Engineer: This site poses an awkward chemical problem: greasy helix side chains sit right beside acids and arginines. A binder has to cover the greasy part without burying a charge that has no partner. The target is YtxJ, a bacillithiol system redox-active protein from an unclassified Paenibacillus, and the sequence may be only one domain of it. The binder is a nanobody that makes contact mostly through its three loops, CDR1 to CDR3.

Target sequence: MIHVIQTLAELDAQIIQSQSIPTFIFKHSTRCGTSRNAHARVQQFIETITQEGHSFHLVMVRVIEEREISNEISRRFSIIHQSPQILLIRNGQLVWHASHQQIDPAQMRLALLGKL
Starting binder sequence: QVQLQESGGGLVQPGGSLRLSCAASGRTSGIEASSWFRQAPGKEREFVAVASLRSGSTFYADSVQGRFTVSRDDAKNTVYLQMNSLKPEDTAVYYCAIDPFARPVLARTYWGQGTQVTVSS

In silico complex, binder last:
């Protein structure tokens, strides 16, 4: 079950905590079938990487319901908004991202392990 | 550069209260968030609370929700943590942190040295 962040203060907490644990932010639309397919692939990643014992944090932003948070992510990391979109944050900085069909469990694993 | 000085820690009985302070000095312009973390012996540092200057909102770890309140005095560049209904599991070194998100590529979180809170019968 992926935690949905609902406030800008929670976004700040996630970015600050990324100094200790790499953090994925998954931007997702609940109104779009292609976002449901990306959500399923993200769930597959979580199951696989958890079995491997790697440390990470993954949270979700619903781009319509939490629009202010979605907009702040684009501003803070200087990235063009996409939905679906996944970002990997380390030490408060964006180190990797992917959108749409490029959201792929194998690529997310490589990004987490620093092999991209 | 920014220097952080925490104060207000100490020994308190279960159910008691403490108020922690974290005063920031030096180059404090551009601070967008002030937060509290804690570290118990043998455990990883964990998030406690954040006050976002940009949004004016706050966020708390589940373990402290409803018992702790973070606030800020912008004139003094000071963030506070009011801790009520303290429990033995709140025993930790408490650290404040500030994050100048204004330039995130070059930004660094600044940490204080910590203040000990001990909740014991």

Analyst: Residues are numbered sequentially along each chain, not by an antibody scheme. Everything said here about structure and binding is computed, not measured. The starting binder is the first parent sequence.

Engineer: Start with F101Q, in CDR3. F101 lies against target I15 and R76. Is this mutant worth pursuing for binding?

Analyst: No, it is predicted to bind worse. The model finds no clear placement for Q101. Probably a polar side chain is a poor replacement for a greasy aromatic one beside I15. The parent sequence stays.

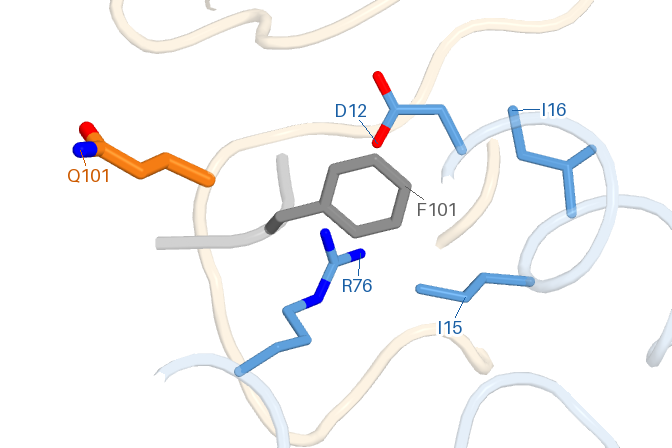
Close-up of F101Q with target I15 and R76; the old side chain is gray, the new one orange and the target's residues blue. In every panel, a dashed line is a polar contact in that particular model; the text goes by what most predictions agree on, which may be fewer bonds.

Engineer: Next, a triple mutant: A33V in CDR1, S55L in CDR2 and P104S in CDR3. A33 rests on target D12, S55 on L8 and P104 on R76. The binding consequence?

Analyst: Decline, by prediction. None of the three new side chains settles into a reliable position. V and L add bulk while S removes some, but the substitutions come together, so the loss can't be assigned to any one. The parent sequence is unchanged.

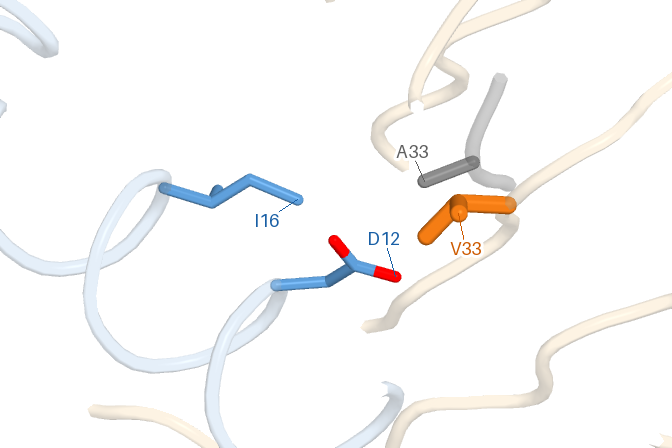
Close-up of A33V, with target D12 and I16.

Engineer: Now S57A in CDR2 with P104V and T109V in CDR3. S57 only grazes target L8 and A9, P104 lies on R76, and T109 hydrogen-bonds to Q19 and rests against it. True or false: this mutant binds less tightly than the parent sequence?

Analyst: True, it is predicted to bind less tightly. The new contacts can't be read with confidence. V109 can't make a side-chain hydrogen bond to Q19, which may contribute, though the other two substitutions could matter as much. The parent sequence stays.

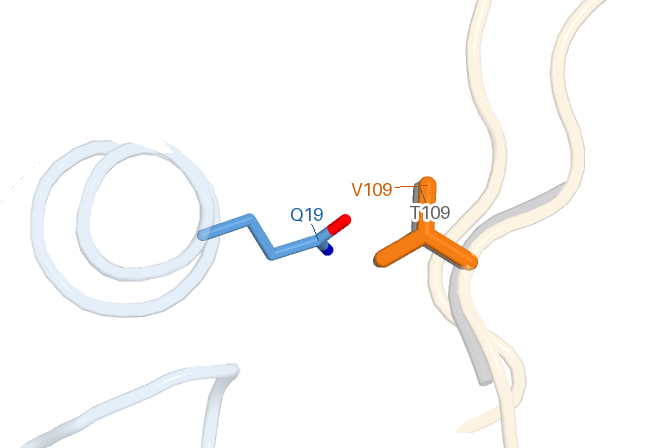
Close-up of T109V laid onto the earlier design's pose, with target Q19.

Engineer: S52G, alone, in CDR2. S52 touches target A9 and hydrogen-bonds to D12. Is it an upgrade over the parent sequence?

Analyst: No, it's a predicted sideways move, so it isn't carried forward. G52 has no side chain to offer and merely brushes D12. F101 also loses its contacts with I15 and R76, while A102 gains one with R76. These contacts don't explain why predicted binding holds level.

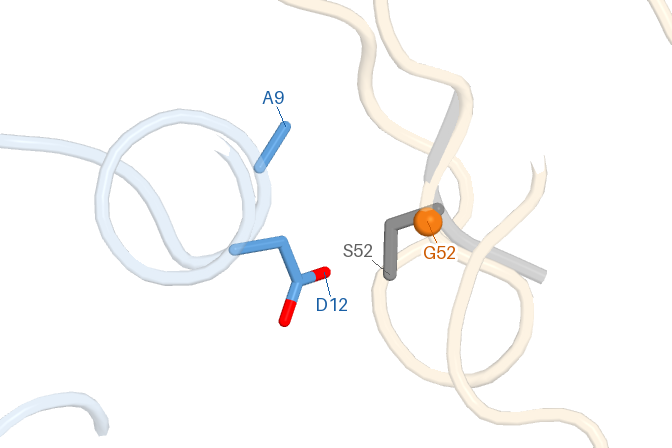
Close-up of S52G, with target A9 and D12.

Engineer: R54W, also in CDR2. R54 forms a salt bridge with target E72, though it sits near the like-charged R75 and R76. Does the mutant hold on more tightly?

Analyst: Seemingly not; its predicted grip loosens. W54 has no dependable placement. The likely reason is charge: tryptophan is large but neutral, so it can't replace the salt bridge to E72. The parent sequence stays.

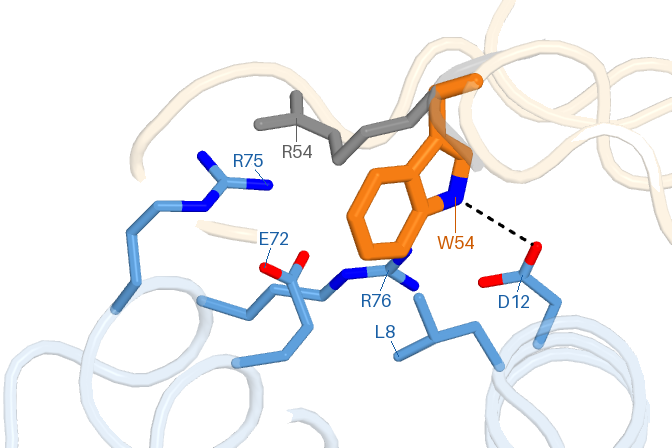
Close-up of R54W, with target E72, R75 and R76.

Engineer: Another triple: S52R and F59P in CDR2, F101Y in CDR3. S52 touches target A9 and bonds to D12, F59 covers A9 and E10, and F101 lies on I15 and R76. Worth pursuing for binding?

Analyst: No, binding is predicted to be worse, and no new contact can be trusted. Proline is smaller than phenylalanine and not aromatic, so cover over A9 may shrink, but nothing here separates the three effects. The parent sequence carries on.

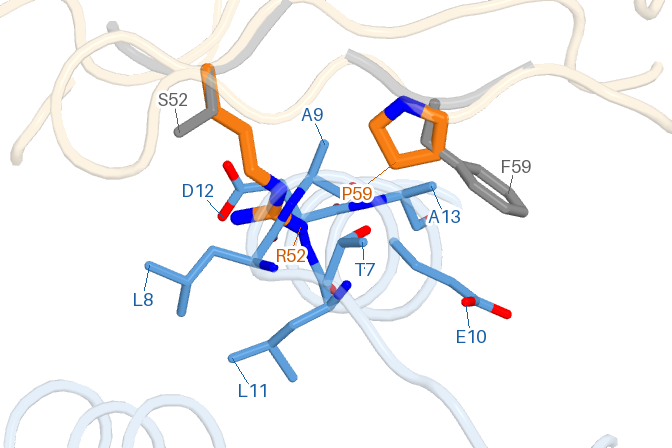
Close-up of S52R and F59P laid onto the earlier design's pose, with target A9, E10 and D12.

Engineer: F101Y again, this time with A33L. A33 rests on target D12, and F101 on I15 and R76. A verdict on the effect?

Analyst: Decline, again a prediction. Neither new side chain is placed convincingly. Leucine is much bulkier than alanine and can't pair with the acid D12, which may hurt, but F101Y could equally be responsible. The parent sequence remains.

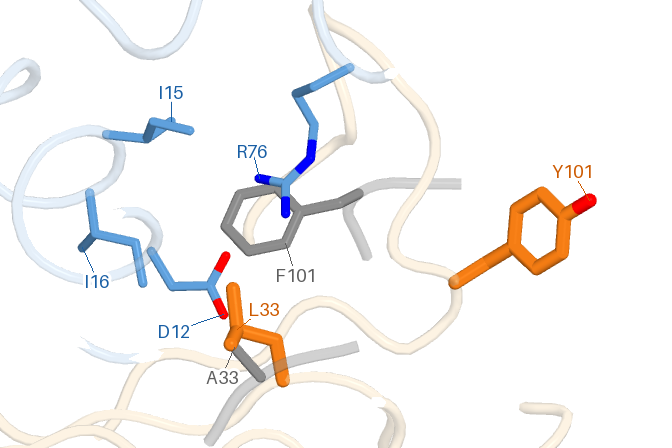
Close-up of A33L and F101Y, with target D12, I15 and R76.

Engineer: Then A33G and S35N in CDR1, with F101Y once more. S35 has only a marginal contact with target I16; A33 and F101 are as before. True or false: it binds less tightly than the parent sequence?

Analyst: True, by prediction. The new poses are too uncertain to interpret. F101Y has now appeared in three weaker mutants, but never alone, so its own effect stays unknown. The parent sequence stands.

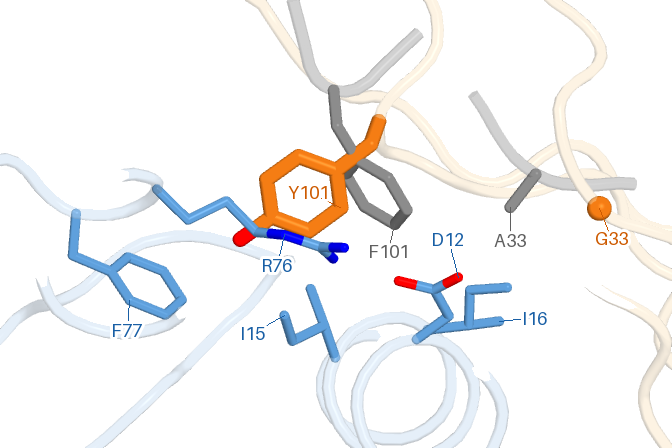
Close-up of F101Y and A33G, with target D12, I15 and R76.

Engineer: S52D, F59M and F101L together. The old residues touch target A9 and D12, A9 and E10, and I15 and R76, respectively. An upgrade?

Analyst: No, it's a predicted downgrade, with no reliable new contacts. D52 would put an acid where the old residue met the acid D12, a plausible source of repulsion. Two aromatic rings go as well, so the cause stays open. The parent sequence is kept.

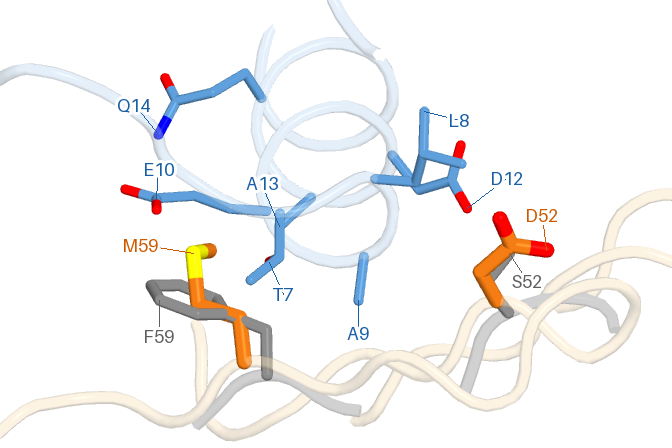
Close-up of F59M and S52D laid onto the earlier design's pose, with target A9, E10 and D12.

Engineer: Back to position 54 with R54I, alone. The arginine still bridges to target E72 near R75 and R76. Does this one grip more tightly?

Analyst: Seemingly not; its grip is predicted to loosen. I54 isn't placed with confidence. As with R54W, the positive charge facing E72 disappears, and that is the likeliest common reason. The parent sequence stays.

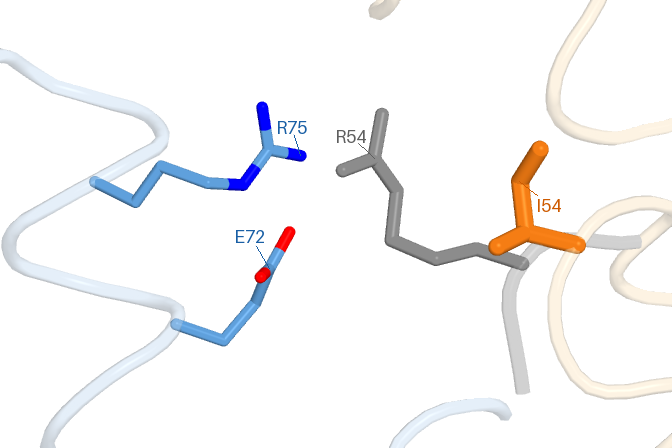
Close-up of R54I, with target E72 and R75.

Engineer: S35N with V105T. S35 is in CDR1, just grazing target I16; V105 is in CDR3, where its backbone hydrogen-bonds to Q93. Is the pair worth pursuing?

Analyst: No, it's predicted to bind worse. Neither new residue has a trustworthy pose, and the old contacts don't say which substitution does the harm. The parent sequence stays.

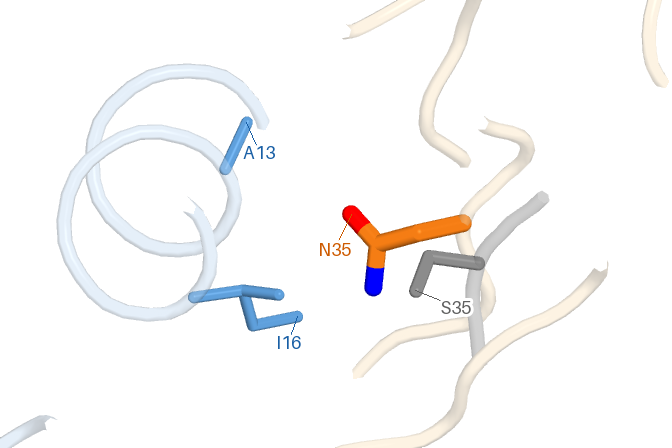
Close-up of S35N, with target A13 and I16.

Engineer: F101P, alone. F101 covers target I15 and R76. A verdict on its effect on binding?

Analyst: Decline, as predicted. P101 finds no settled position. Like F101Q, it removes the aromatic ring, which probably costs cover over I15 and R76. The parent sequence is still the starting binder.

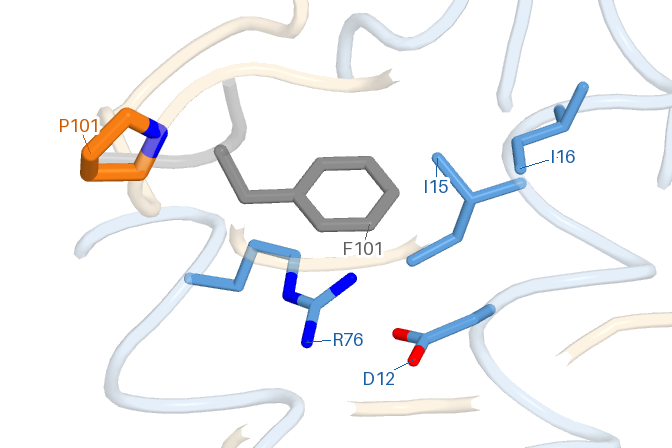
Close-up of F101P laid onto the earlier design's pose, with target I15 and R76.

Engineer: S55D in CDR2 with T109I in CDR3. S55 rests on target L8; T109 touches and hydrogen-bonds to Q19. True or false: the mutant binds less tightly than the parent sequence?

Analyst: False; it's predicted to bind more tightly, and it becomes the new parent sequence. D55 still touches L8 but lies near the like-charged E68. I109 gives up the hydrogen bond and touches I16 as well as Q19, a sensible greasy match. A102's backbone also bonds to R75. The pair shares the credit.

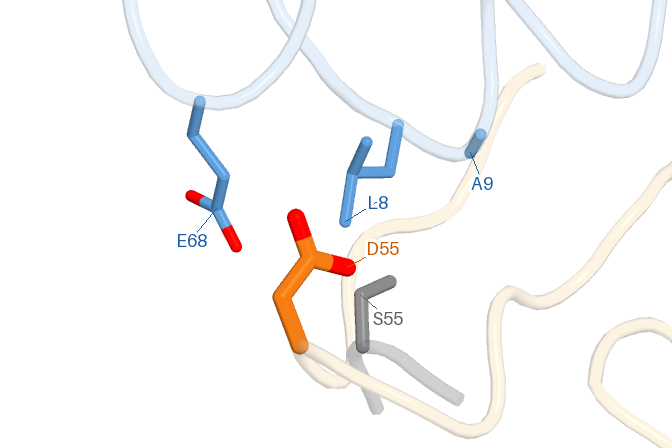
Close-up of S55D, with target L8, A9 and E68.

Engineer: On that background, L106R in CDR3. L106 barely meets target Q93. Is it an upgrade?

Analyst: No, it's a predicted sideways move, and it isn't kept. R106 also barely meets Q93, so a small effect is unsurprising. Elsewhere F101 gains contact with R75 and W111 with Q19, while A102's backbone loses its bond to R75.

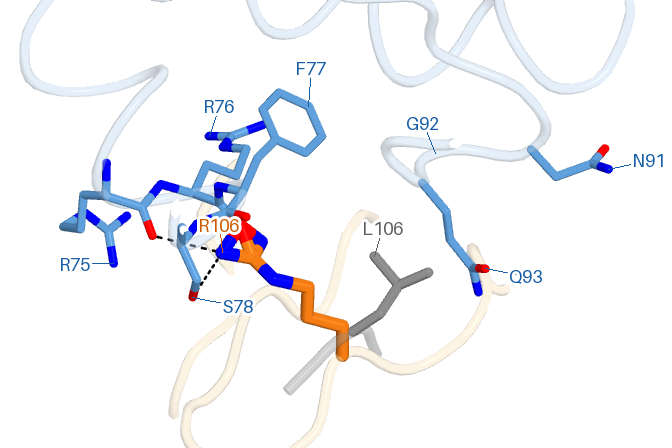
Close-up of L106R, with target R75, R76 and Q93.

Engineer: S52N, alone. In the current parent sequence, S52 touches target L8 and A9, with no bond to D12. Does the mutant hold on more tightly?

Analyst: Seemingly yes, by prediction, and it becomes the parent sequence. N52 keeps L8 and A9 and adds a hydrogen bond to D12. A longer, neutral polar side chain plausibly suits this acid. The gain comes even though A33 loses D12 and A102 loses R75.

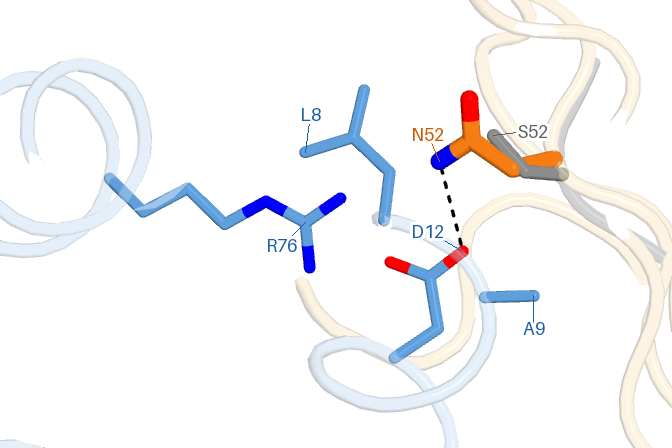
Close-up of S52N, with target L8, A9 and D12.

Engineer: S35R in CDR1 with S57D and F59S in CDR2. S35 scarcely touches target I16, S57 rests on T7 and hydrogen-bonds to the backbone of A9, and F59 covers A9, E10 and A13. Worth pursuing?

Analyst: No, it's predicted to bind far worse. All three new side chains lack a believable placement. F59S swaps a large aromatic for a small polar group, which probably uncovers A9 and A13, but the added charges may matter too. The parent sequence stays.

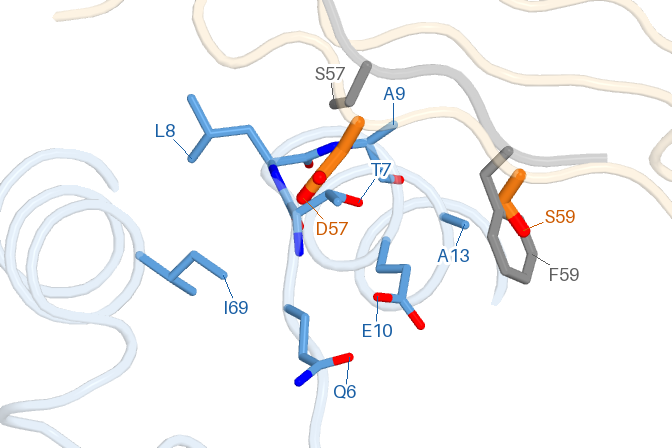
Close-up of F59S and S57D laid onto the earlier design's pose, with target T7, A9, E10 and A13.

Engineer: Three neighbors in CDR3: V105G, L106R and A107L. V105 barely touches target Q93, and the other two make no steady contact. The consequence?

Analyst: Improvement, by prediction; this is the new parent sequence. G105's backbone bonds to the backbone of R76, and L107 reaches Q19 and G92. R106 still has no steady contact. The backbones of F101 and A102 bond to R75. Leucine's added greasy surface may help, but the three substitutions aren't separated.

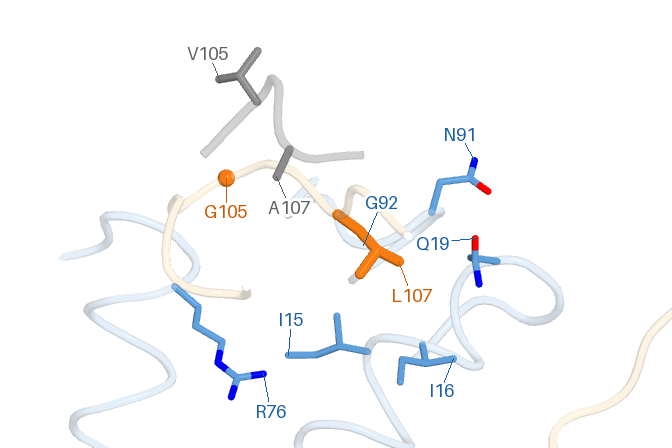
Close-up of A107L and V105G, the old binder laid onto the new pose, with target Q19, R76 and G92.

Engineer: D99L, alone, in CDR3. D99 has no steady target contact in this parent sequence. True or false: the mutant binds less tightly?

Analyst: False; binding is predicted to be roughly equal, so the parent sequence stays. L99 does touch D12 and I16, but V50 loses D12 and A13, and E32 trades its salt bridge with R75 for one with R76. Those losses may offset the gain.

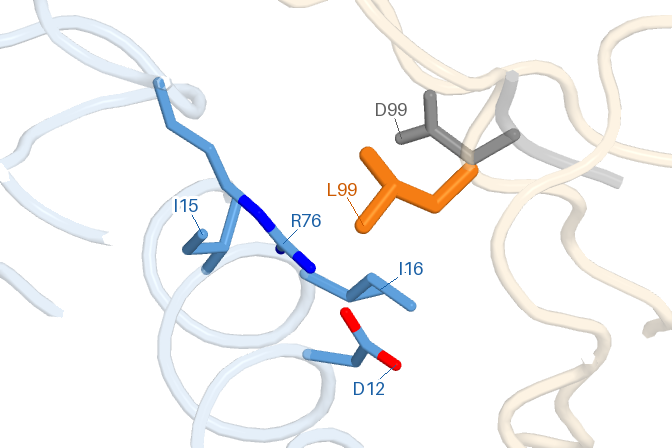
Close-up of D99L, with target D12, I15 and I16.

Engineer: D99L again, now with S34A in CDR1 and P100Q in CDR3. None of the three old residues touches the target steadily. Is this mutant an upgrade?

Analyst: Yes, it's a predicted upgrade and is carried forward. L99 meets D12, I15 and I16, a greasy side chain among greasy neighbors. A34 and Q100 make no steady contact, yet D99L alone is neutral, so the contacts don't fully explain the gain. E32 also adds a salt bridge with R76.

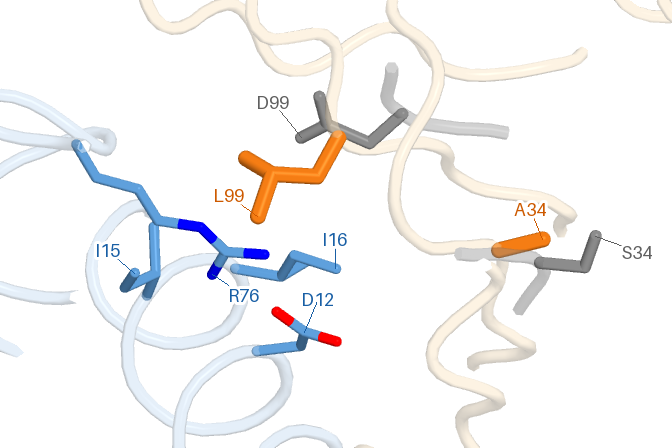
Close-up of D99L and S34A, with target D12, I15 and I16.

Engineer: Which sequence is the overall best?

Analyst: This last one, predicted to bind far better than the starting binder.

Final binder sequence: QVQLQESGGGLVQPGGSLRLSCAASGRTSGIEAASWFRQAPGKEREFVAVANLRDGSTFYADSVQGRFTVSRDDAKNTVYLQMNSLKPEDTAVYYCAILQFARPGRLRIYWGQGTQVTVSS

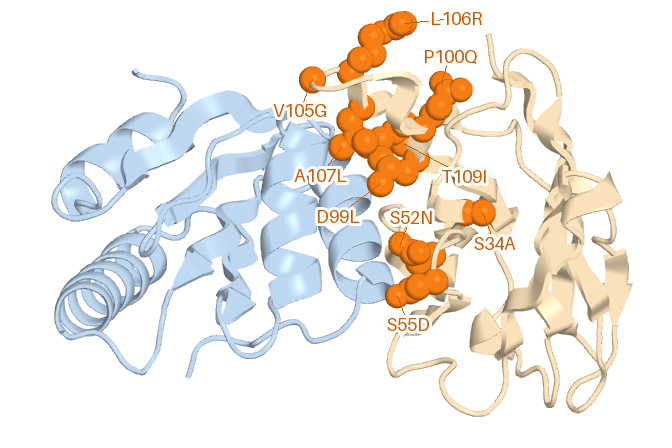
The whole final complex, target pale blue and binder pale orange, with side chains that differ from the start shown as orange spheres.

Engineer: So what does this target want from a binder?

Analyst: The predictions favor greasy cover over the helices, framed by well-matched charges. F37, F47, V50 and F59 cover target A9, A13, I16 and Q17, while L99, L107 and I109 add greasy contacts around I15, I16 and F77. Keep F59 large and aromatic, though its replacements with P, M and S were only ever tested in company.

At position 101, keep phenylalanine: Q and P each look worse alone, while Y and L fail only in combinations.

For charge, keep R54 opposite E72, since both neutral replacements look worse, and E32 opposite R75 and R76. At 52, favor asparagine, which reaches D12; glycine looks neutral, and R and D are tested only in losing groups.

Keep 33 and 35 small, more tentatively, because no change there is isolated. D55 and I109 arrive together, as do G105, R106 and L107, so treat each set as a package. Avoid giving up the charge at 54 or the aromatic ring at 101, and don't assume that a new contact means tighter binding: D99L gains contacts alone without a predicted benefit.